Scientist: The target is a bacterial acetyltransferase: MNEVRDNRAEQEFTLEVDGERAVAAYQLYGDEIVFTHTVVPPAIEGRGVGSRLIRVALDSARDRGLKVLPQCPFVADFIRKHPGYRDLVG

The starting minibinder is: GERRRKIERLLREFKRIAEAKLDELERRGASPRQMRRQRRNLRYSVRDNRRPDDPEGVELFFRGYRRIFGGELSEEDRRYLERLVREVR

Computed backbone of the complex, before any changes:
């Protein structure tokens, strides 16, 4: 399983698994990051790919001092289930 | 339920307003790459937020969109959408 990458040119965190690519898309506004949507291909659903992707994305936002706006319901649900990330929500 | 219908109305009205704004920005010469990204984000966001029993999630969704469209939405459109969000609560 490959590492999560931050593709800044496309404004996407990406993770490739078994030749499939999962994406967490974002937009930056000053000190805020808006996570707009998350896509996990059906072929790799149910394997924790989305959660791994979002964990790295939120850790990155924390390390950069960004406030998170979880427009994406997958990210919002992830934060709800992992209270250690609630302090990031702007 | 009633909350589901209100959320569906809110998302429908938001989609219409947001699409009209994106069309305006495109006519004014916004970059094609930014336009494709914004239209994709809107499409996924509307589809993914048809989650009617999560009023906190609806609030977060609209906070994100106010940030993305901050100065782009008219004050009238912003107030209208805010009223619809309040009705969902």

Colleague: All structures and binding changes here are computed, not measured.

Scientist: True or false: the binder substitutions R51Y and R67L change binding very little.

Colleague: False; predicted binding deteriorates. The binder's loop Arg51 and helix 3 Arg67 give up salt bridges to target Asp77 and Glu32. That may matter, but no reliable pose emerges to show it.

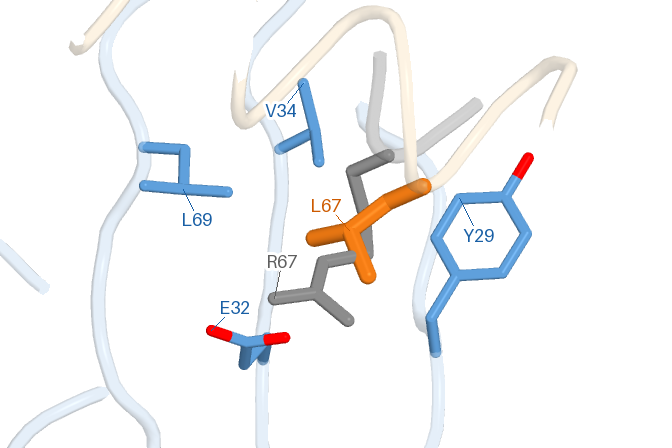
R67L beside target Tyr29, Glu32, Val34 and Leu69, with the old side chain gray, the new orange and target residues blue. These views use one predicted model apiece and draw its polar contacts as dashes; the discussion ignores those that don't recur across predictions.

Scientist: Do Y44E and P52L disrupt association?

Colleague: No, predicted association improves, making this the current lead. On binder helix 2, Tyr44 touches target His37 and Val39, while Glu44 keeps only His37. Loop position 52 makes no lasting contact either way, so the gain has no clear explanation.

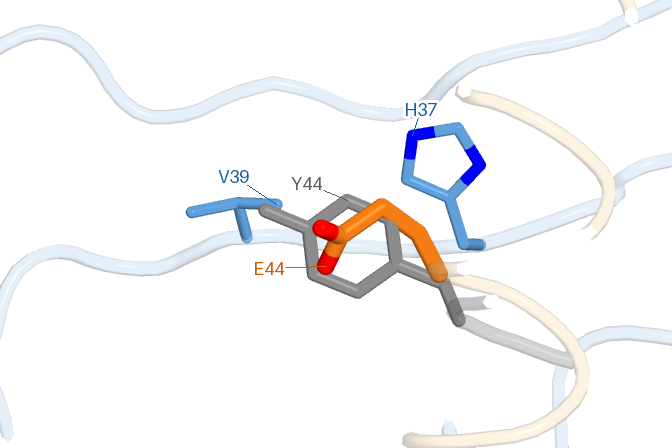
Y44E beside target His37 and Val39.

Scientist: Would R33K, N41Y, L60F and G64E tighten or loosen the grip?

Colleague: Loosen it greatly, the prediction says, leaving no dependable pose. Binder Gly64 on helix 3 grazes target Val34, Leu69 and Gln71, and binder Asn41 on helix 2 rests against target His37. Larger residues may crowd both spots.

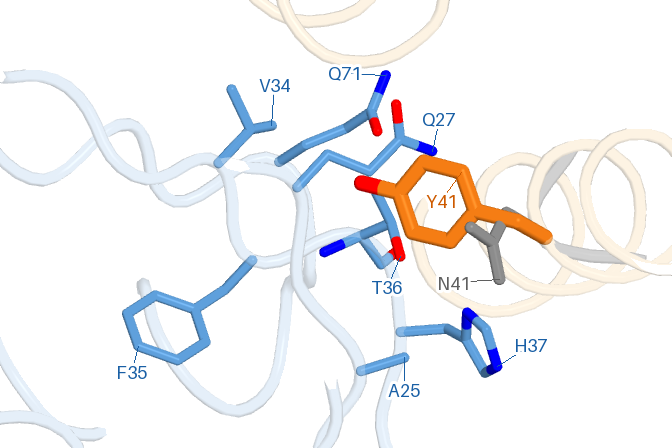
N41Y overlaid on the earlier pose, near target Thr36, His37 and Gln71.

Scientist: Do G64S and R67Y help or hurt?

Colleague: They hurt predicted binding badly, and the pose is uncertain. Even serine may be too large at 64, while tyrosine at 67 cannot keep the salt bridge to target Glu32.

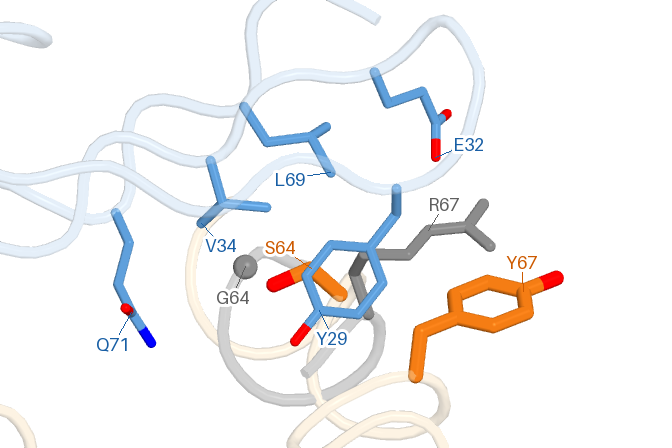
R67Y and G64S overlaid on the earlier pose, near target Glu32, Val34 and Leu69.

Scientist: How does L60W with F61M compare with the current lead?

Colleague: It wins on predicted affinity, and both carry forward. On binder helix 3, Leu60 touches only target Pro70; tryptophan also reaches Ala76, Ile79, Arg80, Arg86 and Val89. Binder Met61 merely brushes target Gln71, where phenylalanine sits snugly. The broad indole covering a largely nonpolar patch is the likelier contributor, though this step doesn't isolate it.

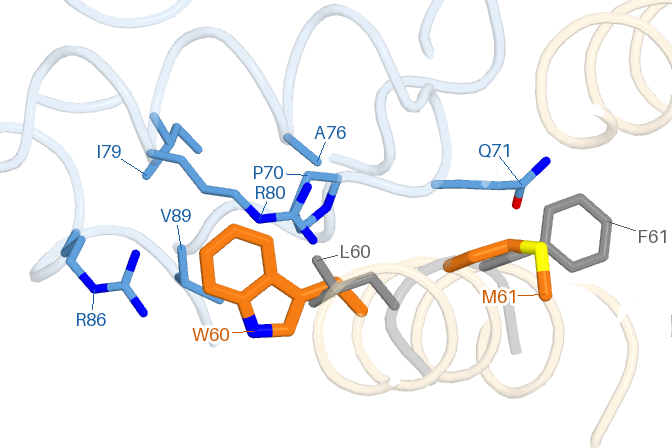
L60W and F61M beside target Pro70, Gln71, Ile79 and Val89.

Scientist: True or false: R33N, E44D, N49P and R67Q make little difference.

Colleague: False; modelled binding drops sharply, with no settled pose. The binder's loop Asn49 hydrogen-bonds to the backbone of target Gln71, which proline's side chain cannot do. Glutamine at 67 also removes the charge facing target Glu32.

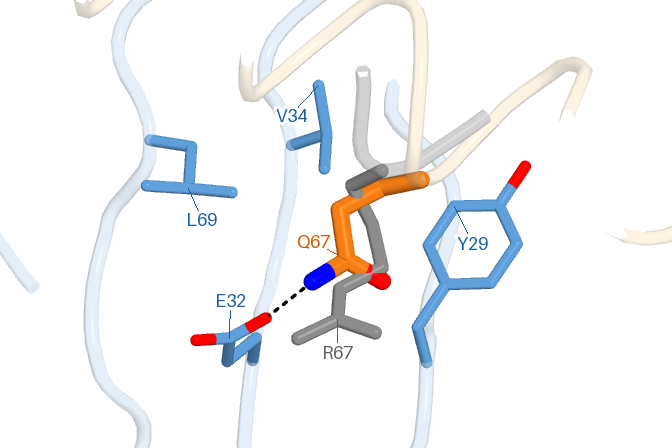
R67Q beside target Tyr29, Glu32, Val34 and Leu69.

Scientist: Do R37G, Q38I, N41Q and E44M disrupt association?

Colleague: Yes, severely, and the prediction cannot place the binder reliably. Isoleucine cannot reproduce binder Gln38's hydrogen bond to target Gln27, and glycine may destabilize helix 2, which carries all four substitutions.

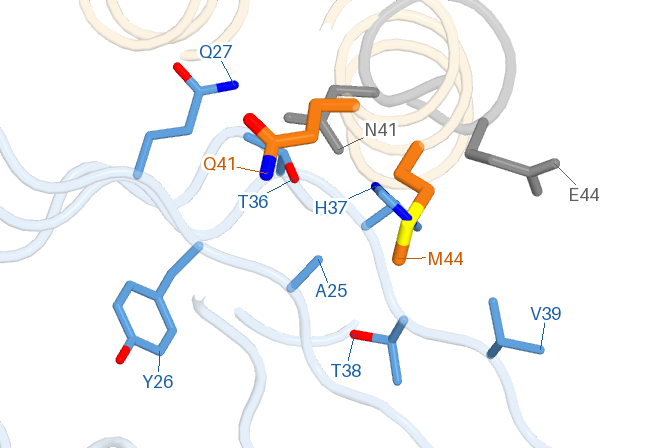
N41Q and E44M overlaid on the earlier pose, near target Gln27, Thr36 and His37.

Scientist: Would E44N, D54Y, E56Q and Y65S tighten or loosen the grip?

Colleague: Loosen it considerably, as modelled. Binder Asp54 and Glu56 lose salt bridges to target Arg80, and Glu56 another to target Arg86. Binder positions 44 and 65 also let go of target His37 and Gln71. None of the replacements finds a steady partner.

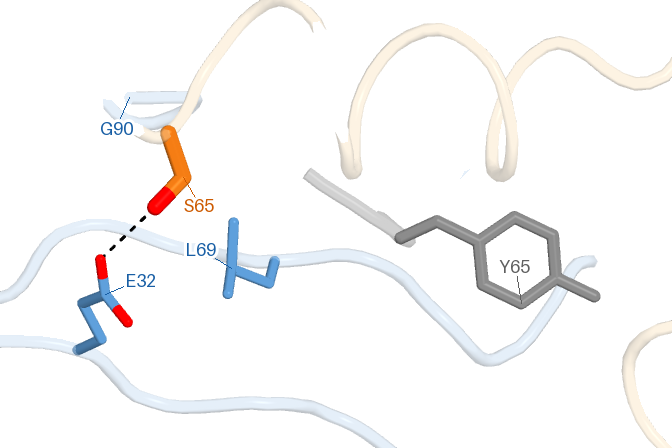
Y65S, with the old binder overlaid on the new pose, near target Glu32, Leu69 and Gly90.

Scientist: Do L10A, R37K, G64V and Y65L help or hurt?

Colleague: They hurt heavily in the prediction, with no trustworthy pose. Branched valine may not fit at 64, and leucine removes binder Tyr65's ring from against target Gln71.

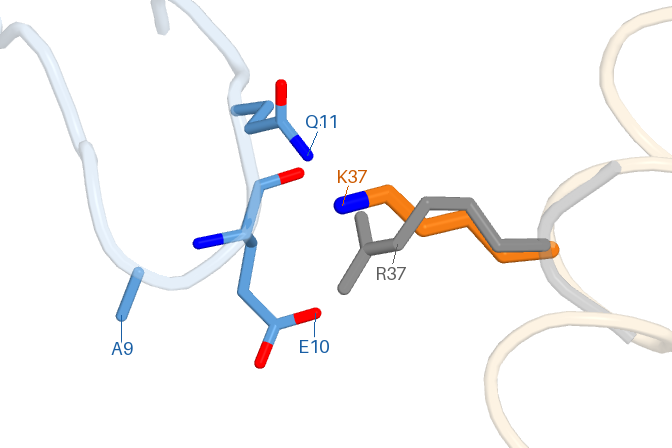
R37K overlaid on the earlier pose, near target Ala9, Glu10 and Gln11.

Scientist: How does the R37H, E44Y, R63Y and Y65I variant compare?

Colleague: Its predicted affinity falls far short. In the current lead, binder Arg63 hydrogen-bonds to the backbone of target Gly90, and binder Tyr65 lies against target Gln71. Both contacts may suffer, but the new pose is unresolved.

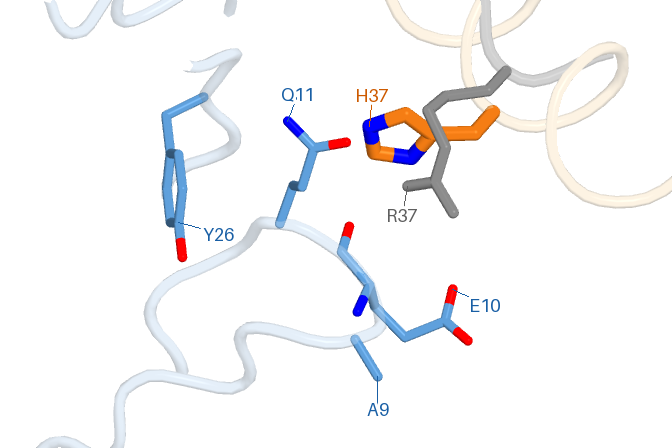
R37H beside target Ala9, Glu10, Gln11 and Tyr26.

Scientist: True or false: R37M, R40L, E44R and R63N hardly alter binding.

Colleague: False; computed binding is much weaker, with no convincing pose. The binder's charge beside target His37 reverses at 44, and asparagine at 63 may be too short to reach target Gly90.

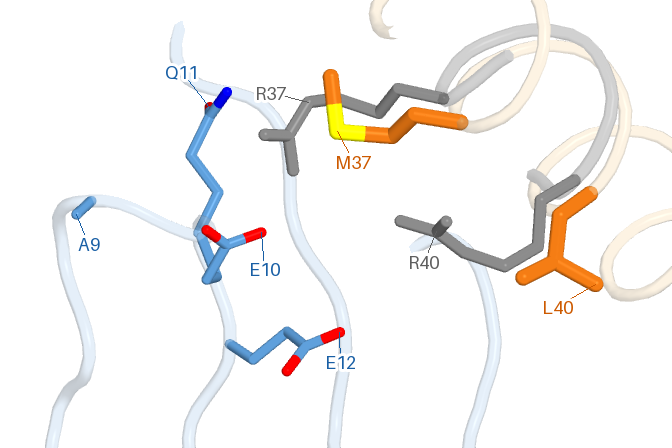
R37M and R40L overlaid on the earlier pose, near target Ala9, Glu10 and Gln11.

Scientist: Do L25A, R51Y, D54S and I68V disrupt association?

Colleague: No, predicted association strengthens, and all four stay. Binder Arg51 has no steady partner by now, whereas tyrosine lies against target Pro73, Phe74 and Asp77, plausibly a good setting for a ring. Binder Ser54 holds target Arg80 by a hydrogen bond instead of a salt bridge. Binder Val68 keeps target Tyr29 and Val34, and binder Ala25 makes no lasting contact.

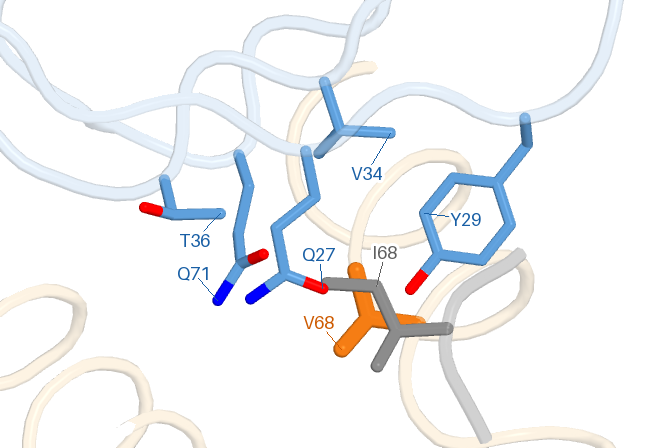
I68V beside target Gln27, Tyr29 and Val34.

Scientist: Would F14M, K21R, G57T and R67L tighten or loosen the grip?

Colleague: Tighten it, by prediction, so this becomes the current lead. Binder Thr57 meets target Ala76 and Arg80, where glycine offers almost nothing. Binder Leu67 gives up the salt bridge but nestles against target Tyr29, Glu32, Val34 and Leu69. The two helix 1 substitutions make no steady contact. R51Y and R67L lose together in the first step, so their value seems to depend on context.

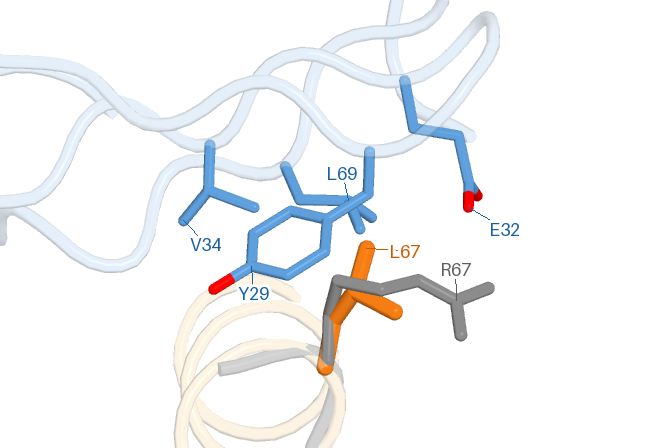
R67L beside target Tyr29, Glu32, Val34 and Leu69.

Scientist: Do R37K, Q38W, N41Y and G64V help or hurt?

Colleague: They hurt predicted binding greatly, leaving the pose undefined. Binder Arg37, Gln38 and Asn41 hydrogen-bond to the target's Glu10 backbone, Gln27 and Gln71, respectively. Bulky rings probably upset this polar network, and valine may again crowd position 64.

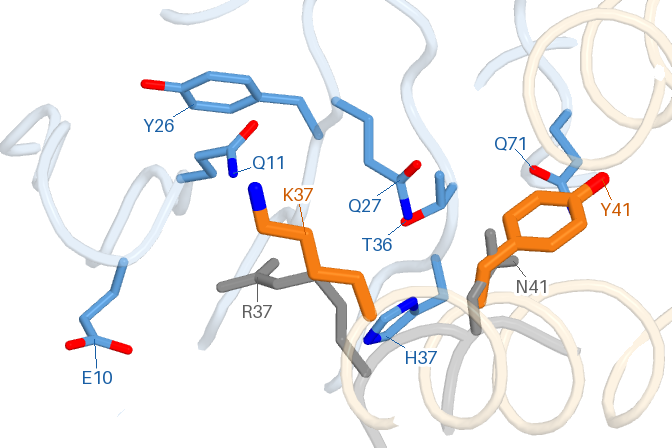
N41Y and R37K overlaid on the earlier pose, near target Glu10, Thr36 and Gln71.

Scientist: How does Q38M with W60L compare?

Colleague: It falls short in predicted affinity. Binder Met38 loses the hydrogen bond to target Gln27, and binder Leu60 keeps most of tryptophan's partners but misses target Pro70. Hydrogen bonds to target Gln71 also disappear, so the cost may be shared.

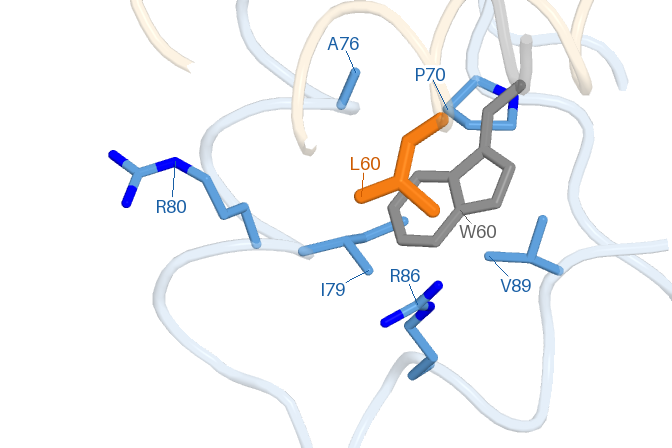
W60L beside target Pro70, Ile79 and Val89.

Scientist: True or false: N41Q, D53Y, G64S and L67P leave binding much the same.

Colleague: False; expected binding falls steeply, without a credible pose. Proline probably distorts binder helix 3 against target Tyr29 and Val34. Any relief from removing binder Asp53's charge near target Asp77 is outweighed.

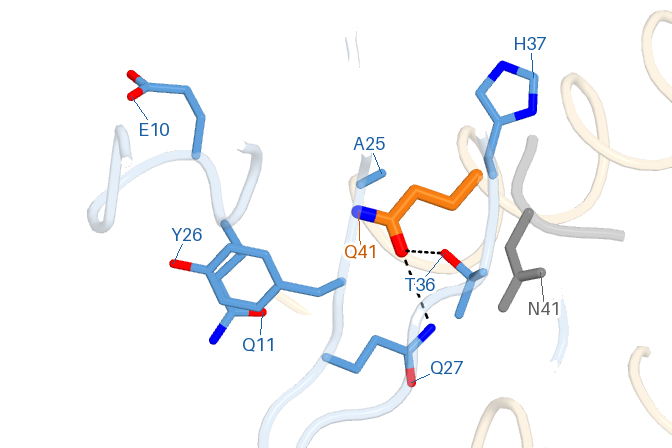
N41Q beside target Gln27, Thr36 and His37.

Scientist: Do Q38D and Y51E disrupt association?

Colleague: Yes, strongly, in the model. Binder Asp38 still hydrogen-bonds to target Gln27, but binder Glu51 loses the ring's contacts with target Pro73, Phe74 and Asp77, whose charge may repel it.

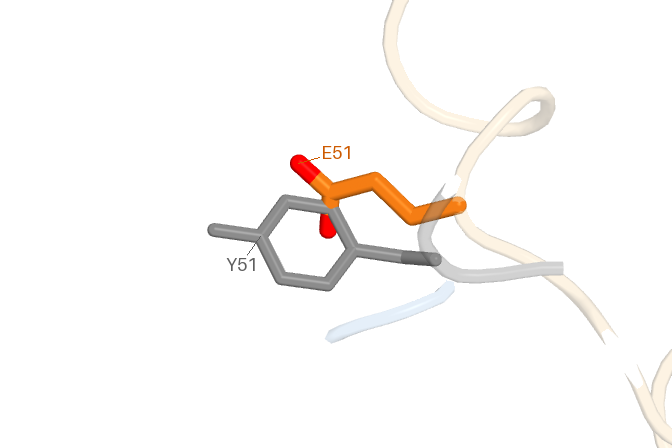
Y51E, with the old binder overlaid on the new pose and no target residue close enough to draw.

Scientist: Would M61F and L67A tighten or loosen the grip?

Colleague: Loosen it markedly, as computed. Binder Phe61 keeps target Gln71 and adds Pro73, but binder Ala67 scarcely reaches the patch around target Val34, suggesting that alanine is too small there.

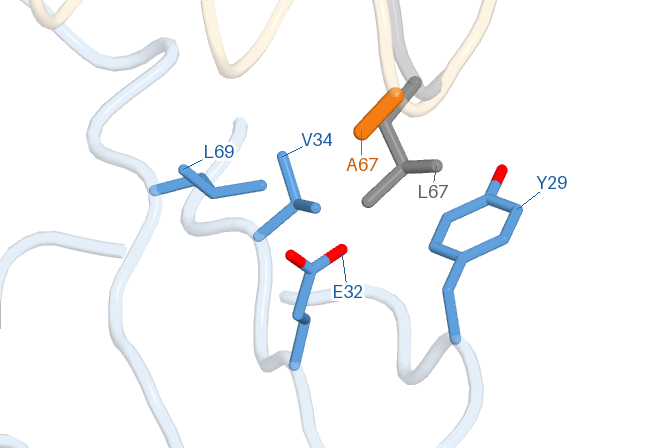
L67A beside target Tyr29, Glu32, Val34 and Leu69.

Scientist: How does the R33V, R40E, N41S and W60V variant compare?

Colleague: It trails far behind in predicted affinity. Binder Val33 loses the salt bridge to target Glu10, and binder Ser41 the hydrogen bond to target Gln71. Valine at 60 reaches only target Pro70 and Val89.

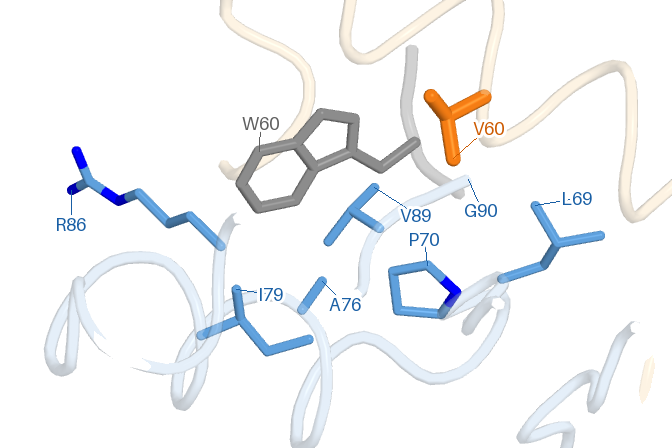
W60V beside target Pro70, Ile79 and Val89.

Scientist: Which design is best overall?

Colleague: The one carrying F14M, K21R, L25A, Y44E, R51Y, P52L, D54S, G57T, L60W, F61M, R67L and I68V, predicted to bind far better than the start: GERRRKIERLLREMKRIAEARLDEAERRGASPRQMRRQRRNLRESVRDNRYLDSPETVEWMFRGYRLVFGGELSEEDRRYLERLVREVR

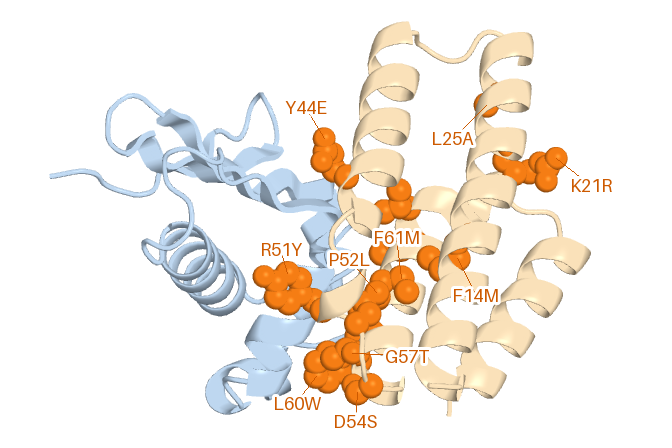
The final complex, with the target pale blue, the binder pale orange and changed side chains as orange spheres.

Scientist: What does this target want from a binder?

Colleague: The predictions favor a large aromatic at binder position 60 against the target's Pro70 and Ile79 patch, tyrosine at 51 against target Pro73 and Phe74, and medium-sized aliphatic residues at 67 and 68 over target Tyr29 and Val34. On binder helix 2, they favor arginines at 33 and 37 near target Glu10, and the amides Gln38 and Asn41 for target Gln27 and Gln71.

They disfavor enlarging binder Gly64, replacing binder Asn41, Arg63 or Tyr65, shrinking position 60, an acid at 51, and alanine or proline at 67. Every step combines substitutions, so each of these preferences is an inference.